Changes to a nanobody designed against an Acetobacterium DUF4258 protein

The target was a DUF4258 domain-containing protein from Acetobacterium: MKIEDLRGLYEKDVVFFTQHVIERCKQRNIRPKHIRIAVMSGSIIEDYPDDFLTPSCLILGYIAPDTPLHIVIASNGESAKIVTAYYPDPDKWMSDMKTRKEFEQ

The starting nanobody, numbered sequentially rather than by an antibody scheme, was: EVQLLESGGGEVQPGGSLRLSCAASGFAISLVYMSWYRQAPGKQREWVSVINFDLETAYAESVKGRFTISRDNAKNTLYLQMSSLRAEDTAVYYCAKQDIDTGDRGLYWGQGTLVTVKP

In silico complex, binder last:
Amino acid sequence: MKIEDLRGLYEKDVVFFTQHVIERCKQRNIRPKHIRIAVMSGSIIEDYPDDFLTPSCLILGYIAPDTPLHIVIASNGESAKIVTAYYPDPDKWMSDMKTRKEFEQ
Amino acid sequence: EVQLLESGGGEVQPGGSLRLSCAASGFAISLVYMSWYRQAPGKQREWVSVINFDLETAYAESVKGRFTISRDNAKNTLYLQMSSLRAEDTAVYYCAKQDIDTGDRGLYWGQGTLVTVKP
Repeated sequence: MKIEDLRGLYEKDVVFFTQHVIERCKQRNIRPKHIRIAVMSGSIIEDYPDDFLTPSCLILGYIAPDTPLHIVIASNGESAKIVTAYYPDPDKWMSDMKTRKEFEQ
Repeated sequence: EVQLLESGGGEVQPGGSLRLSCAASGFAISLVYMSWYRQAPGKQREWVSVINFDLETAYAESVKGRFTISRDNAKNTLYLQMSSLRAEDTAVYYCAKQDIDTGDRGLYWGQGTLVTVKP
């Protein structure tokens, strides 16, 4: 999955939110504009082509200079769905916010 | 404390039906991806089915049309309805959760329930 293809889907207005992601983003104080900023300026940091429902990826973007956002987005190439969005947990991610911590013990 | 407790396994004739249950505690099954996996003797554990927090489902090709995944949020229980069972469906069946919503893609497993399809 390529970031340029996902940006193209935003331009076509075929990026959708589910009720789950709407409620989680509300709880997390993440607005749809933040997600768009992260997709338009960010990068794919993990690719999940073997997701059993729909291929998806993890995007890292910054909504402010010190504010990283992670977005999981699924796409079939014709449309996309925001699966979830969250602020990365520094206990789970290295300081670059794109490398997972597995051996920090 | 997170627990997944599978039940409903047993012996069945070919063409028969079974319903597996997975009682979850310590989390709400509506907020995670829930899956069934199975492991036949001497084989690797393989994916069977998934249901996401929006009730979208997918199935392994080998079980499409015969198995149905579902959940009951009020009982916090995941189900697998199996029909038209075949000898190759003999396996230990595991439910699993995956917390996609927090970036954790690791699977948390139940203890399994044995399904035996007899000749």

All structures and outcomes here were computed, and none rests on a binding measurement.

The first variant changed glycine 103 to arginine in the binder's CDR3, where the glycine made a backbone hydrogen bond to target Arg100. Predicted binding was far weaker than for the starting design. The variant could not be placed reliably on the target, so the reason is an inference: a long, positive side chain may have crowded the loop and been repelled by the target's arginine.

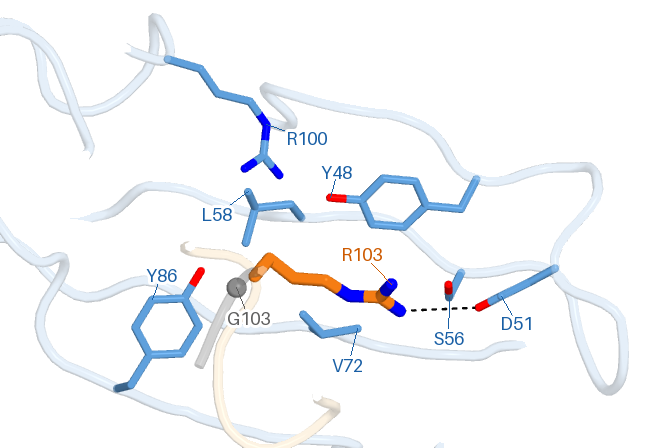
Glycine 103 to arginine near target Tyr48, Asp51, Tyr86 and Arg100, with the old residue gray, the new one orange and target residues blue. Here and below, any dashes link polar atoms that lie close in one sampled model; a bond that most other predictions lack is treated as absent in the text.

Further along CDR3, arginine 105 was changed to aspartate. The arginine lay against target Tyr48 and formed a salt bridge with target Asp51. This variant scored far below the starting design and had no dependable bound arrangement. Reversing the charge probably turned attraction to Asp51 into repulsion, while also removing the long side chain that covered the tyrosine ring.

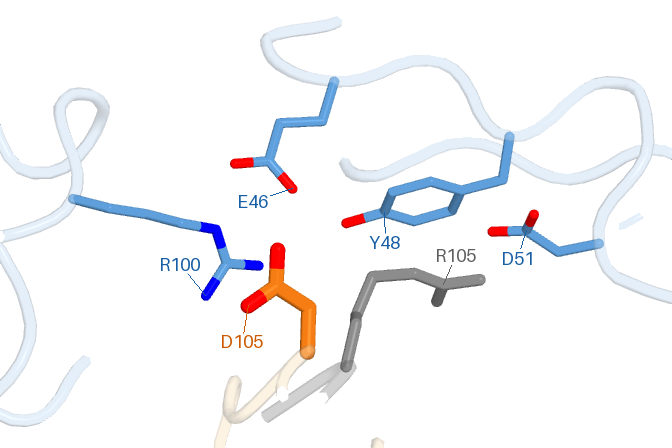
Arginine 105 to aspartate, with target Glu46, Tyr48, Asp51 and Arg100.

Next came glycine 106 to glutamate, at a CDR3 position with no consistent target contact. Predicted binding was stronger, and this variant became the current lead. The glutamate only grazed Gln105 at the target's C-terminus, which hardly explains the gain. Replacing a flexible glycine may have steadied the loop.

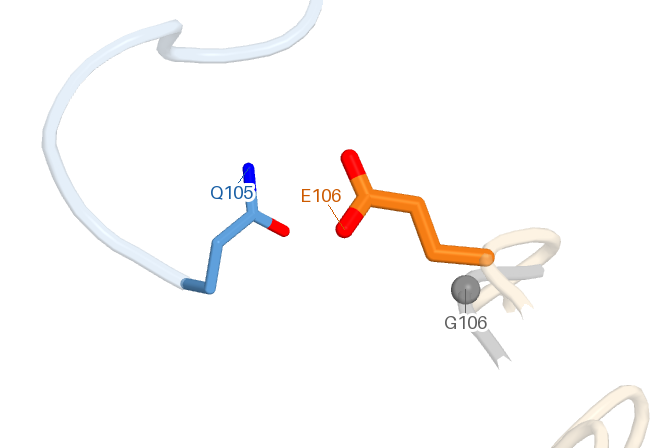
Glycine 106 to glutamate, with target Gln105.

With Glu106 carried forward, isoleucine 100 was changed to tyrosine. This CDR3 isoleucine made only light contact with target Val72, Val83 and Thr84. The result fell far below the current lead. The tyrosine rested against Val83 and binder Glu106 gained contact with target Phe103, but binder Asp101 lost its hydrogen bond to target His20. Making room for the ring probably shifted the loop at its neighbor's expense.

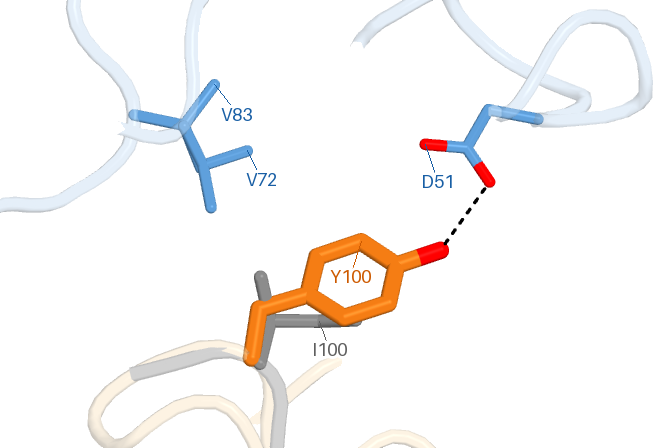
Isoleucine 100 to tyrosine, with target Asp51, Val72 and Val83.

Threonine 102 to aspartate altered a CDR3 residue that brushed target Arg28, Tyr86 and Lys92. Predicted binding weakened. The aspartate nevertheless formed a salt bridge with Lys92, and binder Asp101 added a backbone hydrogen bond to target Thr84, so the contacts do not explain the loss. Stripping water from another carboxylate, directly beside Asp101, may have cost more than the new pairing returned.

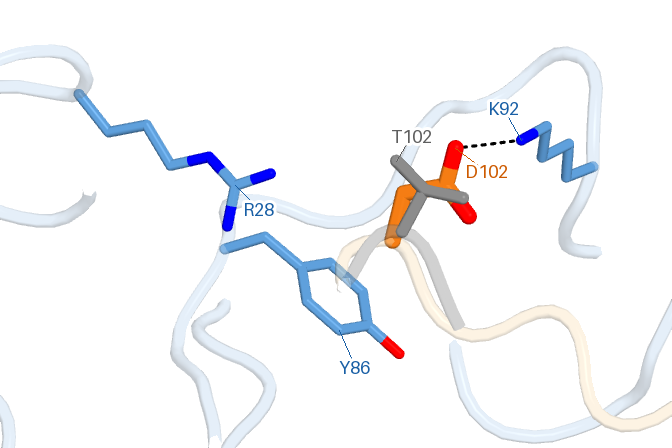
Threonine 102 to aspartate, with target Arg28, Tyr86 and Lys92.

In CDR2, phenylalanine 53 was changed to threonine. The phenyl ring sat against target His20 and Val83. The variant scored below the current lead. Threonine kept the contact with His20 but not with Val83, and binder Asp101 lost its salt bridge to target Arg28. The smaller side chain was probably unable to span the patch that the ring had covered.

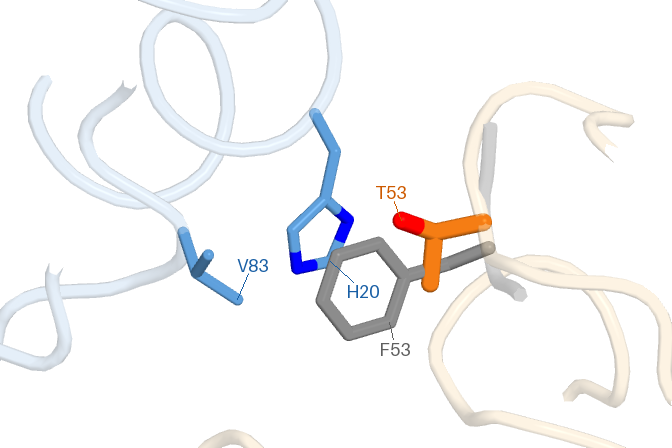
Phenylalanine 53 to threonine, with target His20 and Val83.

Back in CDR3, isoleucine 100 to phenylalanine replaced the side chain that skimmed target Val72, Val83 and Thr84. Predicted binding was much weaker. The ring made only glancing contact with target Thr84 and Tyr86. Meanwhile, binder Asp54 lost its hydrogen bond to target Thr18, and binder Asp101 its salt bridge to target Arg28. Since tyrosine had fared similarly, aromatic bulk was a likelier problem than the tyrosine's hydroxyl.

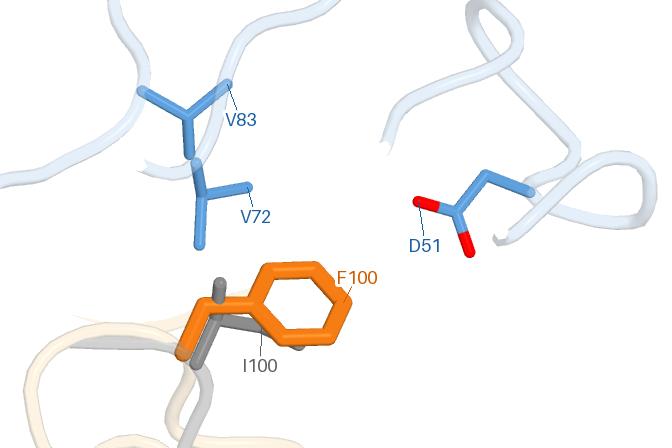
Isoleucine 100 to phenylalanine, with target Asp51, Val72 and Val83.

Phenylalanine 53 to asparagine put a small amide in place of the CDR2 ring that covered target His20 and Val83. It came in below the current lead. Asparagine touched His20 and hydrogen bonded to it, but the Val83 contact disappeared, as did the salt bridge from binder Asp101 to target Arg28. Threonine had brought the same losses, suggesting that the ring's reach and nonpolar surface were worth more than an added hydrogen bond.

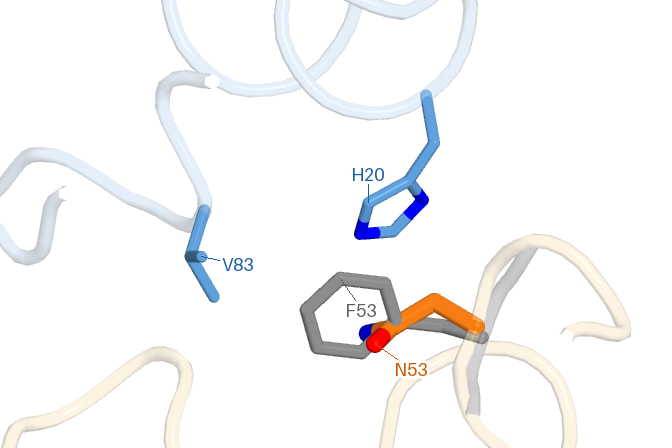
Phenylalanine 53 to asparagine, with target His20 and Val83.

Isoleucine 100 to leucine moved the branch point of the side chain lying loosely by target Val72, Val83 and Thr84. Predicted binding was weaker, though the drop was smaller than with the aromatics. Leucine retained only a faint contact with Thr84, to which binder Asp101 gained a backbone hydrogen bond. Shape apparently mattered as well as size, perhaps because isoleucine's branch next to the backbone helped set the loop's conformation.

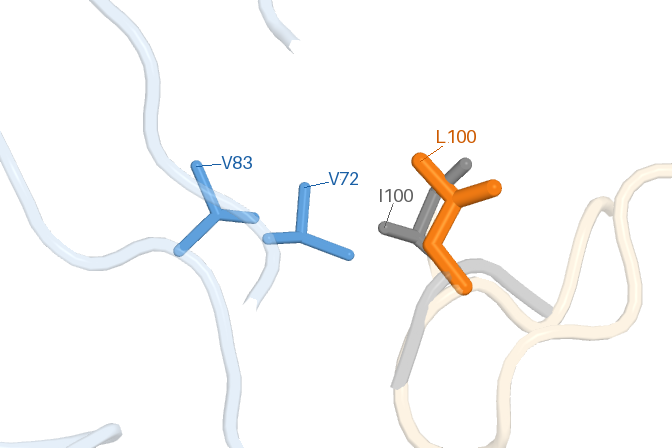
Isoleucine 100 to leucine, with target Val72 and Val83.

In CDR1, serine 35 was changed to tyrosine. The serine had no lasting contact with the target. This variant scored above the current lead and replaced it, so Tyr35 was carried forward with Glu106. The new ring reached target Phe52, which already lay against Trp47 of the binder's framework. It likely extended an aromatic cluster across a gap that serine was too short to fill.

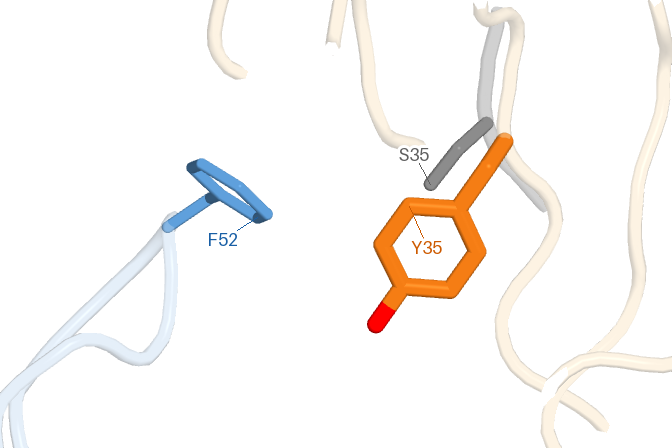
Serine 35 to tyrosine, with target Phe52.

Isoleucine 29 to phenylalanine changed another CDR1 residue that made no regular contact with the target. Predicted binding was stronger, and the variant became the current lead. The phenylalanine did not engage the target either, leaving the gain unexplained by contacts. Better packing within the nanobody is one possibility.

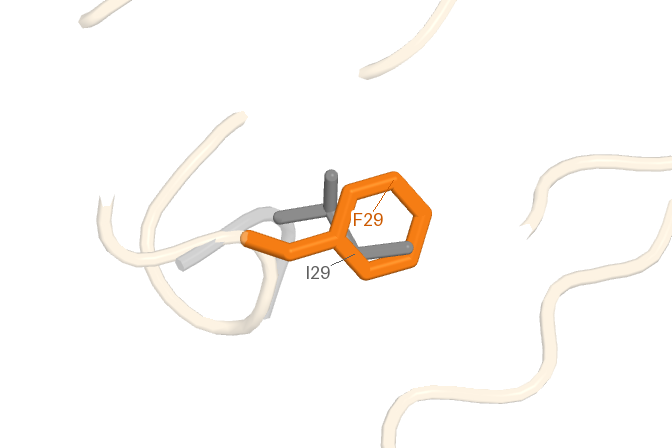
Isoleucine 29 to phenylalanine, with no target residue near enough to be drawn.

With Phe29, Tyr35 and Glu106 in place, aspartate 101 was changed to proline. This CDR3 aspartate hydrogen bonded to target His20 and Thr84 and formed salt bridges with target Arg24 and Arg28. It also nestled against His20 and Arg24 and made a backbone hydrogen bond to Arg28. The variant scored far below the current lead. Proline merely grazed target Arg28, Thr84 and Tyr86. Lacking both a carboxylate and a backbone NH, it presumably had little to offer this polar, positively charged site.

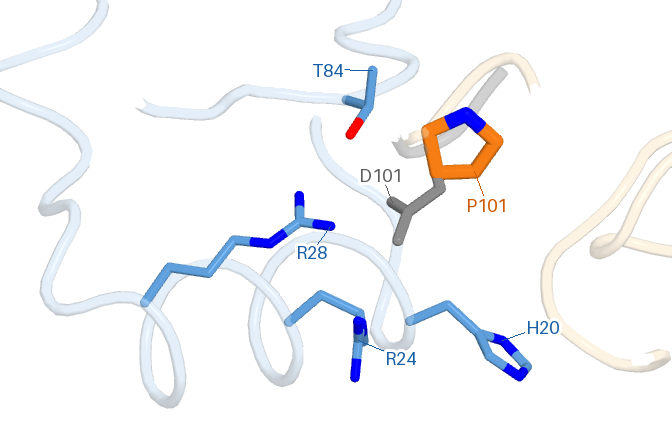
Aspartate 101 to proline, with target His20, Arg24, Arg28 and Thr84.

Asparagine 52 to valine affected a CDR2 residue that leaned on target Leu53. The outcome was weaker predicted binding. Valine still touched Leu53, and binder Glu56 now did too, but binder Tyr33 and Val50 lost their contacts with it, and binder Phe53 came away from target Val83. Although valine is a natural partner for leucine, its branched shape may have disturbed the surrounding side chains.

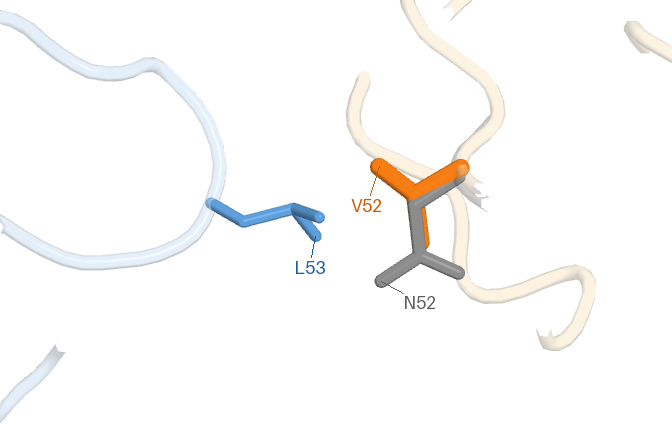
Asparagine 52 to valine, with target Leu53.

Arginine 105 to isoleucine put a nonpolar residue where the binder met target Tyr48 and paired with target Asp51. Predicted binding was far weaker, and no trustworthy bound structure emerged. Isoleucine is uncharged, so repulsion alone could not account for both results at this position. The loss of arginine's positive charge and reach was the likelier common cause.

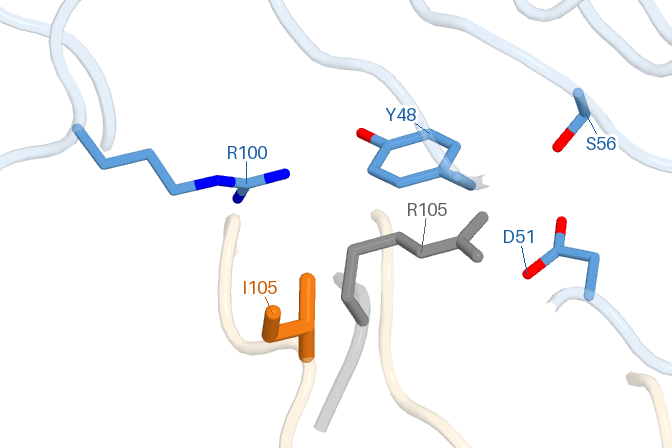
Arginine 105 to isoleucine, overlaid on the earlier design's pose, with target Tyr48, Asp51, Ser56 and Arg100.

In CDR2, aspartate 54 was changed to proline. The aspartate sat against target Thr18 and hydrogen bonded both to it and to the backbone of target His20. This landed far below the current lead. Proline stayed against Thr18 without those hydrogen bonds. Binder Leu31 gained contact with His20, but binder Phe53 left target Val83, and binder Asp101 lost its hydrogen bond to His20 and its packing against target Arg24. The aspartate had probably anchored CDR2 at the start of the target's helix, where exposed backbone NH groups suit a carboxylate, although proline's rigidity could also have distorted the loop.

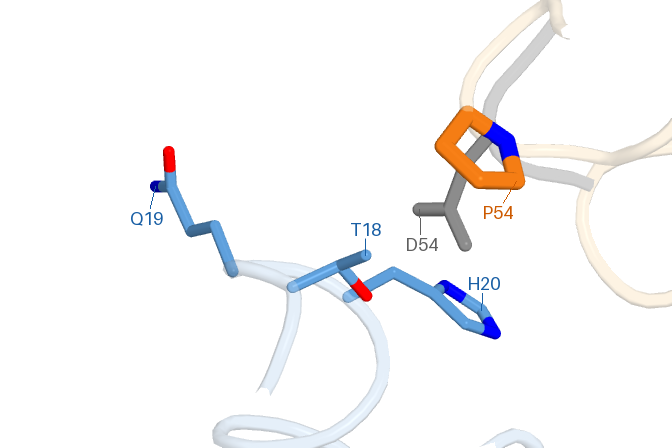
Aspartate 54 to proline, with target Thr18, Gln19 and His20.

Aspartate 101 to glutamine placed a longer, neutral side chain where CDR3 engaged target His20, Arg24, Arg28 and Thr84. Predicted binding was much weaker. Glutamine hydrogen bonded to His20, Arg28 and Thr84, but the salt bridges were gone, and binder Phe53 lost contact with target Val83. Together with the proline result, this suggested that the site needed a compact negative group, for which hydrogen bonds alone were no substitute.

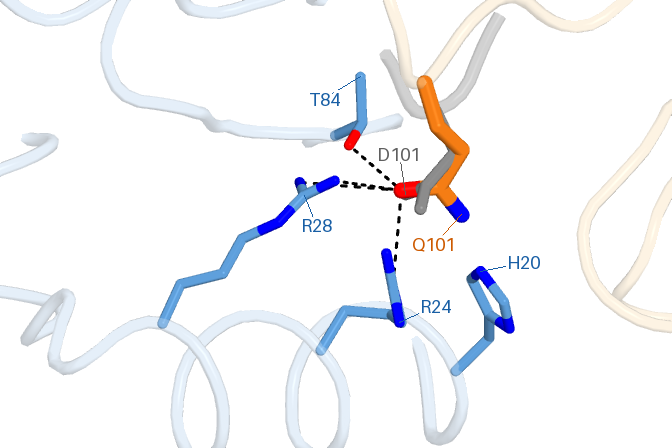
Aspartate 101 to glutamine, with target His20, Arg24, Arg28 and Thr84.

Threonine 57 to tyrosine enlarged a CDR2 residue that only just reached target Leu53. The variant scored about level with the current lead and was not kept. Tyrosine's contact with Leu53 was just as marginal, so its extra bulk probably lay outside the interface.

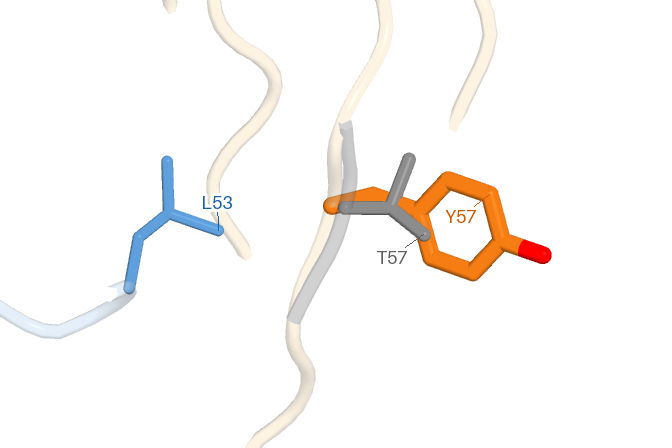
Threonine 57 to tyrosine, with target Leu53.

The best design combined glycine 106 to glutamate, serine 35 to tyrosine and isoleucine 29 to phenylalanine. It scored far above the starting design, and its interface was predicted with confidence. Its sequence was: EVQLLESGGGEVQPGGSLRLSCAASGFAFSLVYMYWYRQAPGKQREWVSVINFDLETAYAESVKGRFTISRDNAKNTLYLQMSSLRAEDTAVYYCAKQDIDTGDRELYWGQGTLVTVKP

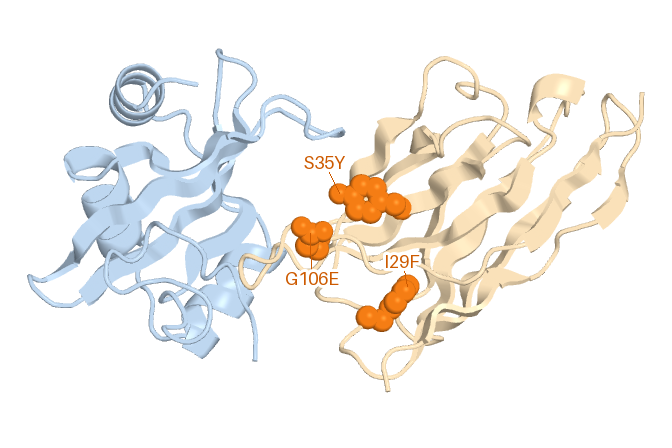
The final complex, with the target pale blue, the binder pale orange and binder Phe29, Tyr35 and Glu106 as orange spheres.

Against this target, the predictions favored precisely placed charged side chains: binder Asp101 among target His20, Arg24, Arg28 and Thr84, binder Arg105 reaching target Tyr48 and Asp51, and binder Asp54 hydrogen bonding around target Thr18. Every replacement tried at these positions greatly weakened predicted binding, as did putting arginine in place of binder Gly103 beside target Arg100. Binder Glu56 also paired with target Lys81, but was never varied.

For nonpolar contacts, the predictions favored binder Phe53 spanning target His20 and Val83, and binder Tyr35 joining Trp47 around target Phe52. Target Leu53 was surrounded by binder Tyr33, Val50, Asn52 and Ala58, an arrangement that seemed worth preserving. Binder position 100 preferred isoleucine to leucine, and strongly preferred it to aromatic rings, despite its light contacts. Binder Phe29 and Glu106 helped with little or no target contact, possibly by supporting their loops.

The changes to avoid, by these predictions, were removing the anchoring charges, adding bulk at binder positions 100 or 103, putting aspartate at 102 or valine at 52, and trading the ring at 53 for a small polar group. A new contact did not pay off when established ones were lost along with it.